# Reading a Nanobody Against a Tail Protein, One Substitution at a Time

The target, Tail protein from metagenomes (possibly one domain of it): MANRMLRWYIEGQIGRPKTEVAGTHTLDVDYIPVRVAMTARIASKGDDSTIVDITADNVSIFSDRPALDSQNVKVWTTIPGNVIRKDSVMRLDIVQVANLTYCRDLTIELELSEA

The starting nanobody, each chain being numbered sequentially from its first residue: QVQLQESGGGLVQAGGSLTLSCAVSGLTVSYYSMGWFRQAPGKEREFVAAIGSGGGDTYYTDSVKGRFTISRDNAKNTVFLQMNSLKPEDTAVYYCAALRPGMGLYYYDPSAYKYWGQGTQVTVSS

In silico complex, binder last:
């Protein structure tokens, strides 16, 4: 079993949208996404969610982007089973942040299986 | 303040076509998975179609597959439902809705949607 885990961690407040947070990962072979977990240590407050995206060469891997709101600190997200090619650059973006207080200490974990 | 406003409904003969529009303010349509639901008199609200926030995947209830197409125009912050080959059974109030972020597995479930429009009536006569 040749599953690979990619992890992004952002310490502190997730306080503004930003592209390419916590560095990138480059794939060494072709992969199929298995699942993603989005986890914060502290939930945000307010009506807006914290929304992230993972892109392979600037194309989102998600059918529905993962998000946390004020009522959860962990979520799983639907991932289409499309092949992500060798040498793709995997990037995490913060798309939207909460509007009263921010979630803190965000971890994103993407599990991949070799295609 | 989030507002979803449907338009484009009306009376149409069986076999005809309509395009519904859902103009959205107060949120960015490309960040949300969006759906269309419908409710006929005396029946529960039922899922029609959804479009995902990420790669733009689309989903349809079986009775409309091949006849209806959901799409969006991110520049206009608008969601569309193209309805072709309409049947009298399609008669209903059609609602646009925005999915709670992260609820993508539940795109068919009205309780997973946070924001709703007021609805537009579609009547298909034989």

Every structure and every outcome below is a computed prediction, with no experiment behind it.

## 1. Tyrosine 32 to asparagine

What happens when tyrosine 32, in the binder's first loop (CDR1), becomes asparagine? Predicted affinity falls, and the starting design remains the running best. Tyr32 makes only slight contact with the target's Gln96, and the model cannot place the Asn32 candidate reliably. So small a contact doesn't explain the loss; perhaps the aromatic ring matters more for supporting the loop than for touching the target.

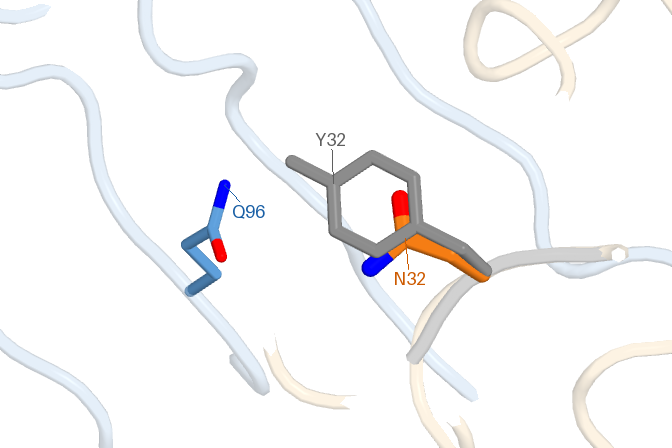
Tyrosine 32 to asparagine, laid onto the earlier pose: old side chain gray, new one orange, the target's Gln96 blue. Dashes in these pictures mark polar contacts in a single prediction; some don't hold up in repeat predictions, and the text doesn't count them.

## 2. Glycine 54 to serine, with proline 110 to glutamate

Can glycine 54, in the second loop (CDR2), become serine while proline 110, in the third (CDR3), becomes glutamate? The candidate drops in predicted affinity, so the running best stands. Gly54 pairs backbone to backbone with the target's Ser63, whereas Pro110 has no steady target contact. No dependable pose emerges for the pair. An added side chain at 54 may crowd that close pairing, but the two substitutions are not separated.

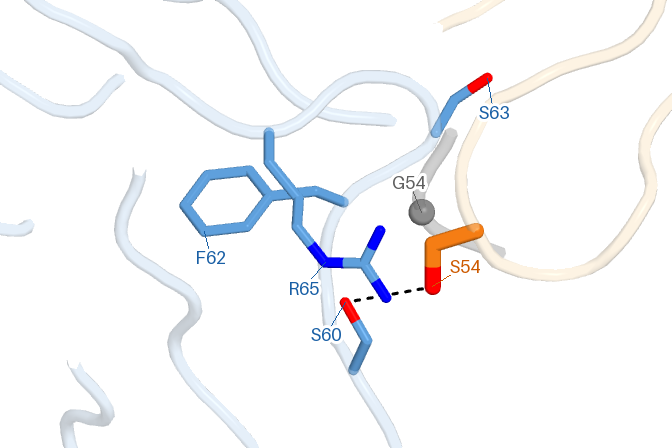
Glycine 54 to serine, near the target's Ser60, Phe62, Ser63 and Arg65.

## 3. Serine 33 to histidine, with lysine 114 to asparagine

How does the interface take histidine for serine 33 in CDR1 and asparagine for lysine 114 in CDR3? Predicted affinity falls again, and the design is not carried forward. Ser33 hydrogen-bonds to the target's Asp64, and the side chain of Lys114 hydrogen-bonds to the backbone of Asp47. The new pose is too uncertain to show what replaces them. Asparagine is shorter than lysine and uncharged, so it may not reach as well, though either substitution could be to blame.

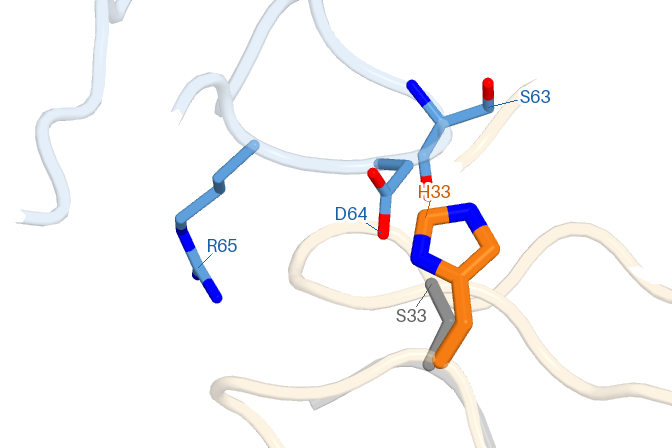
Serine 33 to histidine, laid onto the earlier pose, with the target's Ser63, Asp64 and Arg65.

## 4. Methionine 103 to alanine

What if methionine 103, in CDR3, is cut back to alanine? Predicted affinity rises, and this candidate becomes the running best. Met103 only grazes the target's Asp64; at Ala103 the binder's backbone hydrogen-bonds to that same residue. A smaller side chain probably lets the loop's backbone sit closer.

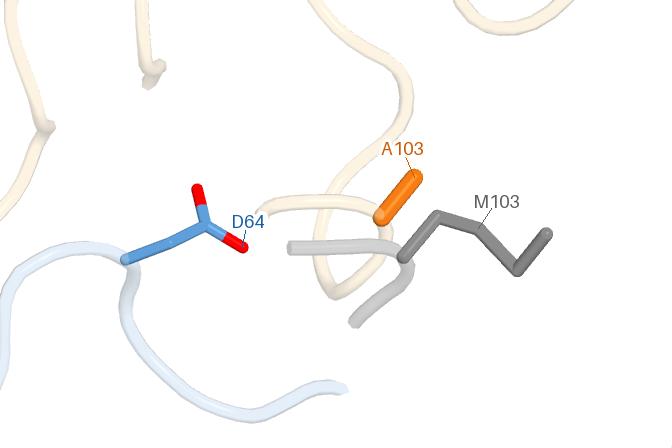
Methionine 103 to alanine, beside the target's Asp64.

## 5. Tyrosine 31 to lysine, with glycine 54 to valine

Does the surface accept lysine at tyrosine 31 in CDR1 together with valine at glycine 54 in CDR2? Predicted affinity falls steeply, leaving the alanine 103 design in place. Tyr31 rests against the target's Val95, and Gly54 pairs with the backbone of Ser63; the model can vouch for neither contact afterwards. A charged lysine suits greasy Val95 poorly, and valine adds bulk at 54, but the shares of blame are unknown.

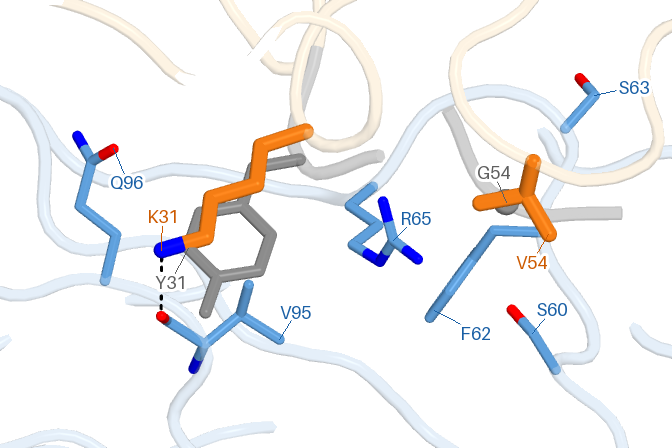
Tyrosine 31 to lysine and glycine 54 to valine, near the target's Ser63, Arg65, Val95 and Gln96.

## 6. Tyrosine 31 to phenylalanine, with leucine 105 to glycine

And if tyrosine 31 keeps its ring but loses its hydroxyl, as phenylalanine, while leucine 105 in CDR3 becomes glycine? This time predicted affinity rises, and both substitutions are carried forward. Phe31 covers the target's Val95 and now Gln96 too. Leu105 had brushed Thr78, a contact Gly105 gives up. Elsewhere the binder's Tyr107 gains a hydrogen bond to Ser63, while Asp57 loses its packing there. A purely nonpolar ring plausibly suits Val95, yet the gain belongs to the pair.

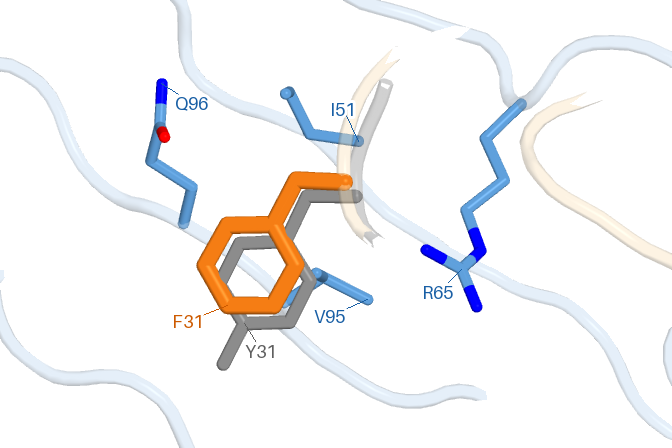
Tyrosine 31 to phenylalanine, with the target's Ile51, Arg65, Val95 and Gln96.

## 7. Leucine 99 to glutamate

Could leucine 99, at the start of CDR3, be exchanged for glutamate? Predicted affinity falls sharply, and the running best is unchanged. Leu99 makes only a light contact with the target's Asp64, and the candidate has no pose worth trusting. Glutamate brings a negative charge near an aspartate that is also negative, so repulsion is a likely part of the trouble.

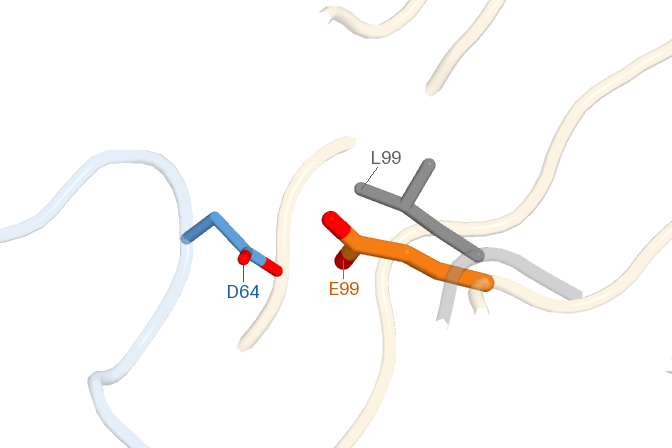
Leucine 99 to glutamate, laid onto the earlier pose, with the target's Asp64.

## 8. Serine 30 to aspartate

Serine 30 in CDR1 lies by the target's Arg65; would aspartate do better there? It does far worse in predicted affinity, and the substitution is dropped. Ser30 uses its backbone, not its side chain, to hydrogen-bond to Arg65. Opposite charges ordinarily attract, so charge alone gives no reason for the loss, and without a reliable pose the contacts don't either.

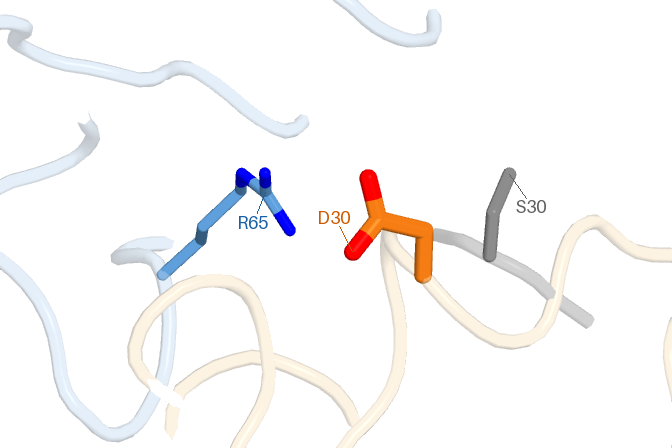
Serine 30 to aspartate, beside the target's Arg65.

## 9. Serine 53 to tryptophan

What does a large aromatic do at serine 53 in CDR2? Predicted affinity plunges, so serine stays. Ser53 is busy: it pairs backbone to backbone with the target's Ser63, and both its backbone and its side chain hydrogen-bond to Arg65. With tryptophan the model settles on no convincing arrangement. The likely problem is size, since a bulky side chain has little room among such close contacts.

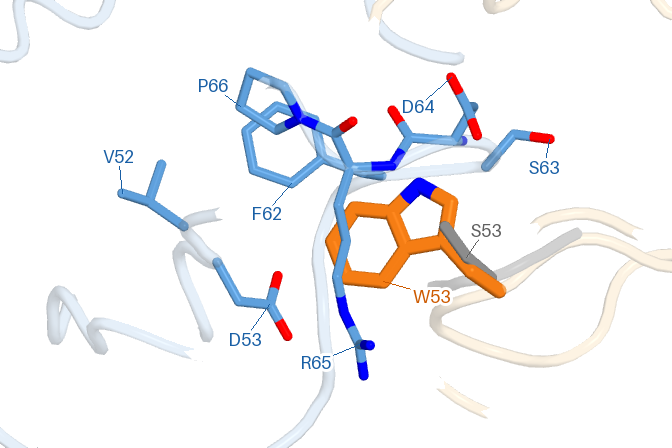
Serine 53 to tryptophan, laid onto the earlier pose, near the target's Ser63, Asp64, Arg65 and Pro66.

## 10. Tyrosine 32 to arginine

Might tyrosine 32 in CDR1 tolerate arginine, which is long and charged? Predicted affinity falls heavily, and Tyr32 is retained. Its contact with the target's Gln96 is still slight, and the Arg32 pose is not dependable. As with asparagine, the visible contact is too small to account for the result; losing the ring is one explanation that fits both.

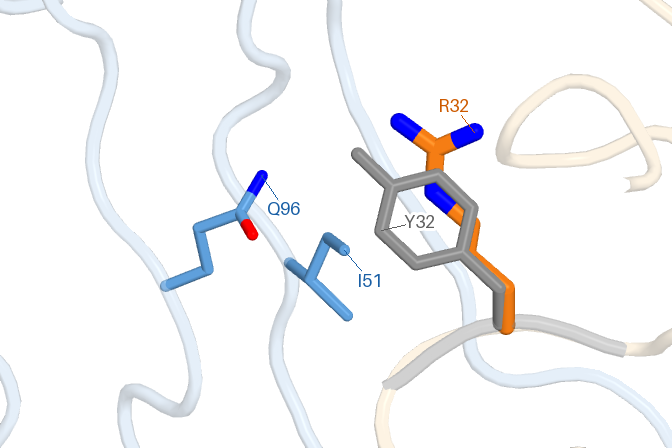
Tyrosine 32 to arginine, laid onto the earlier pose, with the target's Ile51 and Gln96.

## 11. Tyrosine 32 to tryptophan, with glycine 54 to aspartate

Suppose position 32 stays aromatic, as tryptophan, while glycine 54 in CDR2 becomes aspartate? Predicted affinity again drops a long way, and neither substitution is kept. Tyr32 touches Gln96 lightly and Gly54 pairs with the backbone of Ser63, but the candidate's own contacts cannot be read with confidence. A side chain at 54 may once more be in the way; whether tryptophan alone would be tolerated remains open.

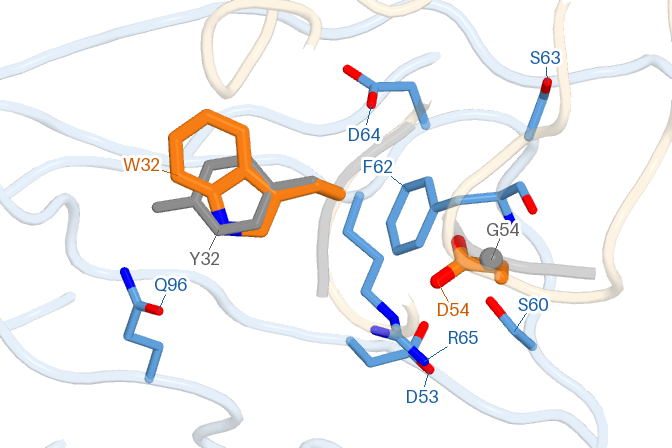
Tyrosine 32 to tryptophan and glycine 54 to aspartate, laid onto the earlier pose, near the target's Phe62, Ser63, Arg65 and Gln96.

## 12. Glycine 55 to arginine

One step along CDR2, what does arginine do in place of glycine 55? Predicted affinity rises by a large margin, and the candidate becomes the running best. Gly55 pairs backbone to backbone with the target's Phe62. Arg55 keeps that pairing, while its side chain hydrogen-bonds to the backbone of Ile61 and lies against Phe62. Ser53 also now packs on Arg65. The long, polar side chain seems to add contacts without costing the old one.

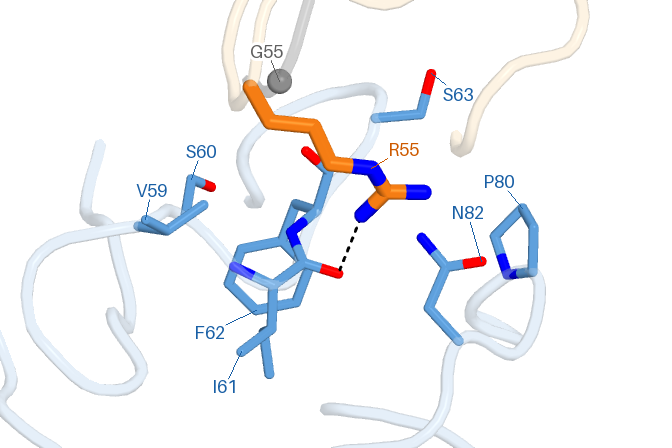
Glycine 55 to arginine, with the target's Val59, Ser60, Ile61, Phe62 and Ser63.

## 13. Serine 53 to arginine

If arginine works at 55, does it work at serine 53? Predicted affinity falls sharply, and the running best keeps its serine. Ser53 now contacts three target residues: Ser63, Asp64 and Arg65. None of this can be confirmed in the candidate, whose pose is unreliable. Bulk at a crowded spot is again the likeliest reason, as it was for tryptophan.

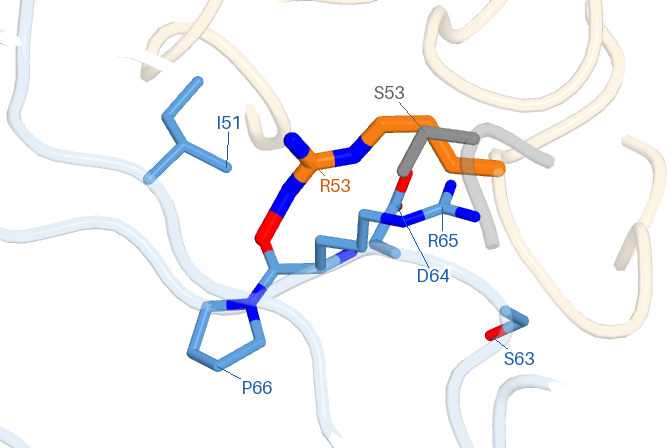
Serine 53 to arginine, near the target's Ser63, Asp64, Arg65 and Pro66.

## 14. Phenylalanine 31 to tyrosine, with tyrosine 107 to phenylalanine

What if a hydroxyl returns at position 31 in CDR1 and another leaves at 107 in CDR3? Predicted affinity barely moves, and the running best is retained. Tyr31 covers the target's Val95 and Gln96 just as Phe31 does. Phe107 trades Tyr107's hydrogen bonds to Ser63 and Asp64 for packing on both, and the binder's Tyr59 loses its hydrogen bond to Ser63. Packing may make up for the lost bonds, though opposing effects could also cancel.

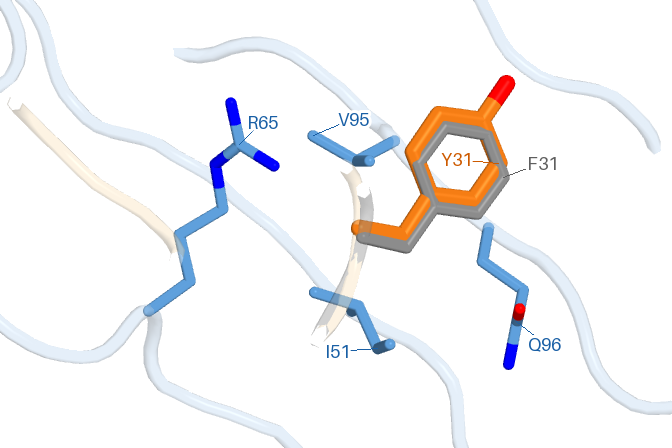
Phenylalanine 31 to tyrosine, with the target's Ile51, Arg65, Val95 and Gln96.

## 15. Aspartate 57 to threonine, with alanine 103 to leucine

Can threonine replace aspartate 57 in CDR2 while alanine 103 in CDR3 grows to leucine? Predicted affinity falls far, and both are set aside. Position 57 touches the target's Ser63 only lightly before and after. Ala103's backbone hydrogen bond to Asp64 shrinks to a faint contact at Leu103, and some contacts of Phe31, Ser53 and Tyr107 go too. Larger size at 103 probably pushes the backbone away, though the pair was tried together.

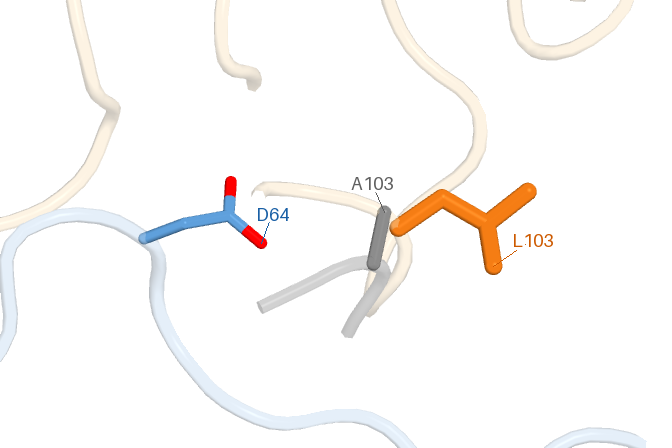
Alanine 103 to leucine, beside the target's Asp64.

## 16. Serine 30 to glutamine, with proline 101 to glutamate

How do glutamine at serine 30 in CDR1 and glutamate at proline 101 in CDR3 fare together? Predicted affinity falls sharply, and the running best stands. Gln30 keeps the backbone hydrogen bond to the target's Arg65. Pro101 packs on Ser49 and Ile51; Glu101 keeps only Ser49 and sits near Asp48, whose like charge should repel it. Phe31 and Ser53 also lose packing. The contacts point towards 101, without proving it.

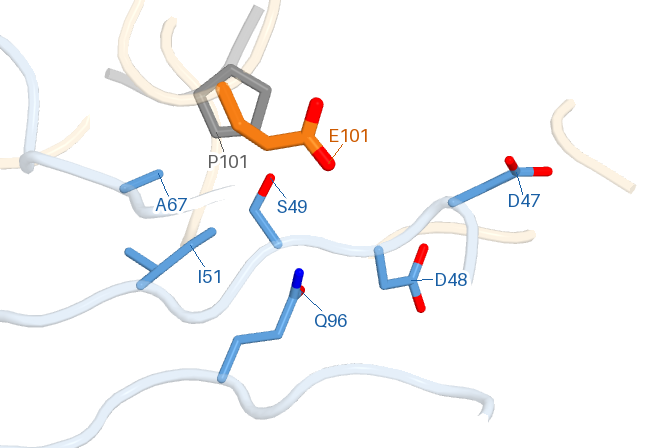
Proline 101 to glutamate, near the target's Asp47, Asp48, Ser49 and Ile51.

## What does this target want from a binder?

The overall best is the candidate with arginine 55, which also carries phenylalanine 31, alanine 103 and glycine 105. Its predicted affinity is far above the start's: QVQLQESGGGLVQAGGSLTLSCAVSGLTVSFYSMGWFRQAPGKEREFVAAIGSGRGDTYYTDSVKGRFTISRDNAKNTVFLQMNSLKPEDTAVYYCAALRPGAGGYYYDPSAYKYWGQGTQVTVSS

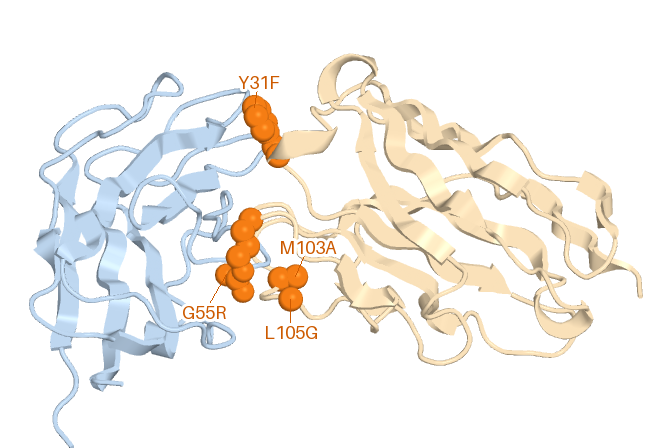
The whole final complex, target pale blue and binder pale orange, with the side chains that differ from the start as orange spheres.

The predictions favor a binder whose CDR2 lies close along the target's Ile61 to Arg65. Position 53 wants a small serine, since both bulky replacements fail. Position 54 seems to want glycine, though every substitution there came with another. Position 55 rewards a long arginine that reaches Ile61 and Phe62.

In CDR1, position 31 suits an aromatic ring against Val95 and Gln96, with tyrosine or phenylalanine both plausible. Tyr32 is best left alone, for reasons its contacts don't show, and so is Ser30, where aspartate fails. Ser33 offers a hydrogen bond to Asp64, but was tested only in a pair.

In CDR3, a small residue at 103 favors the backbone bond to Asp64, and Tyr107 can bond or, as phenylalanine, pack. Pro101 and Lys114 make useful contacts, at Ser49 and Ile51 and at Asp47, though neither was tested alone. Above all, avoid bulk where backbones meet, and negative charge near Asp48 and Asp64.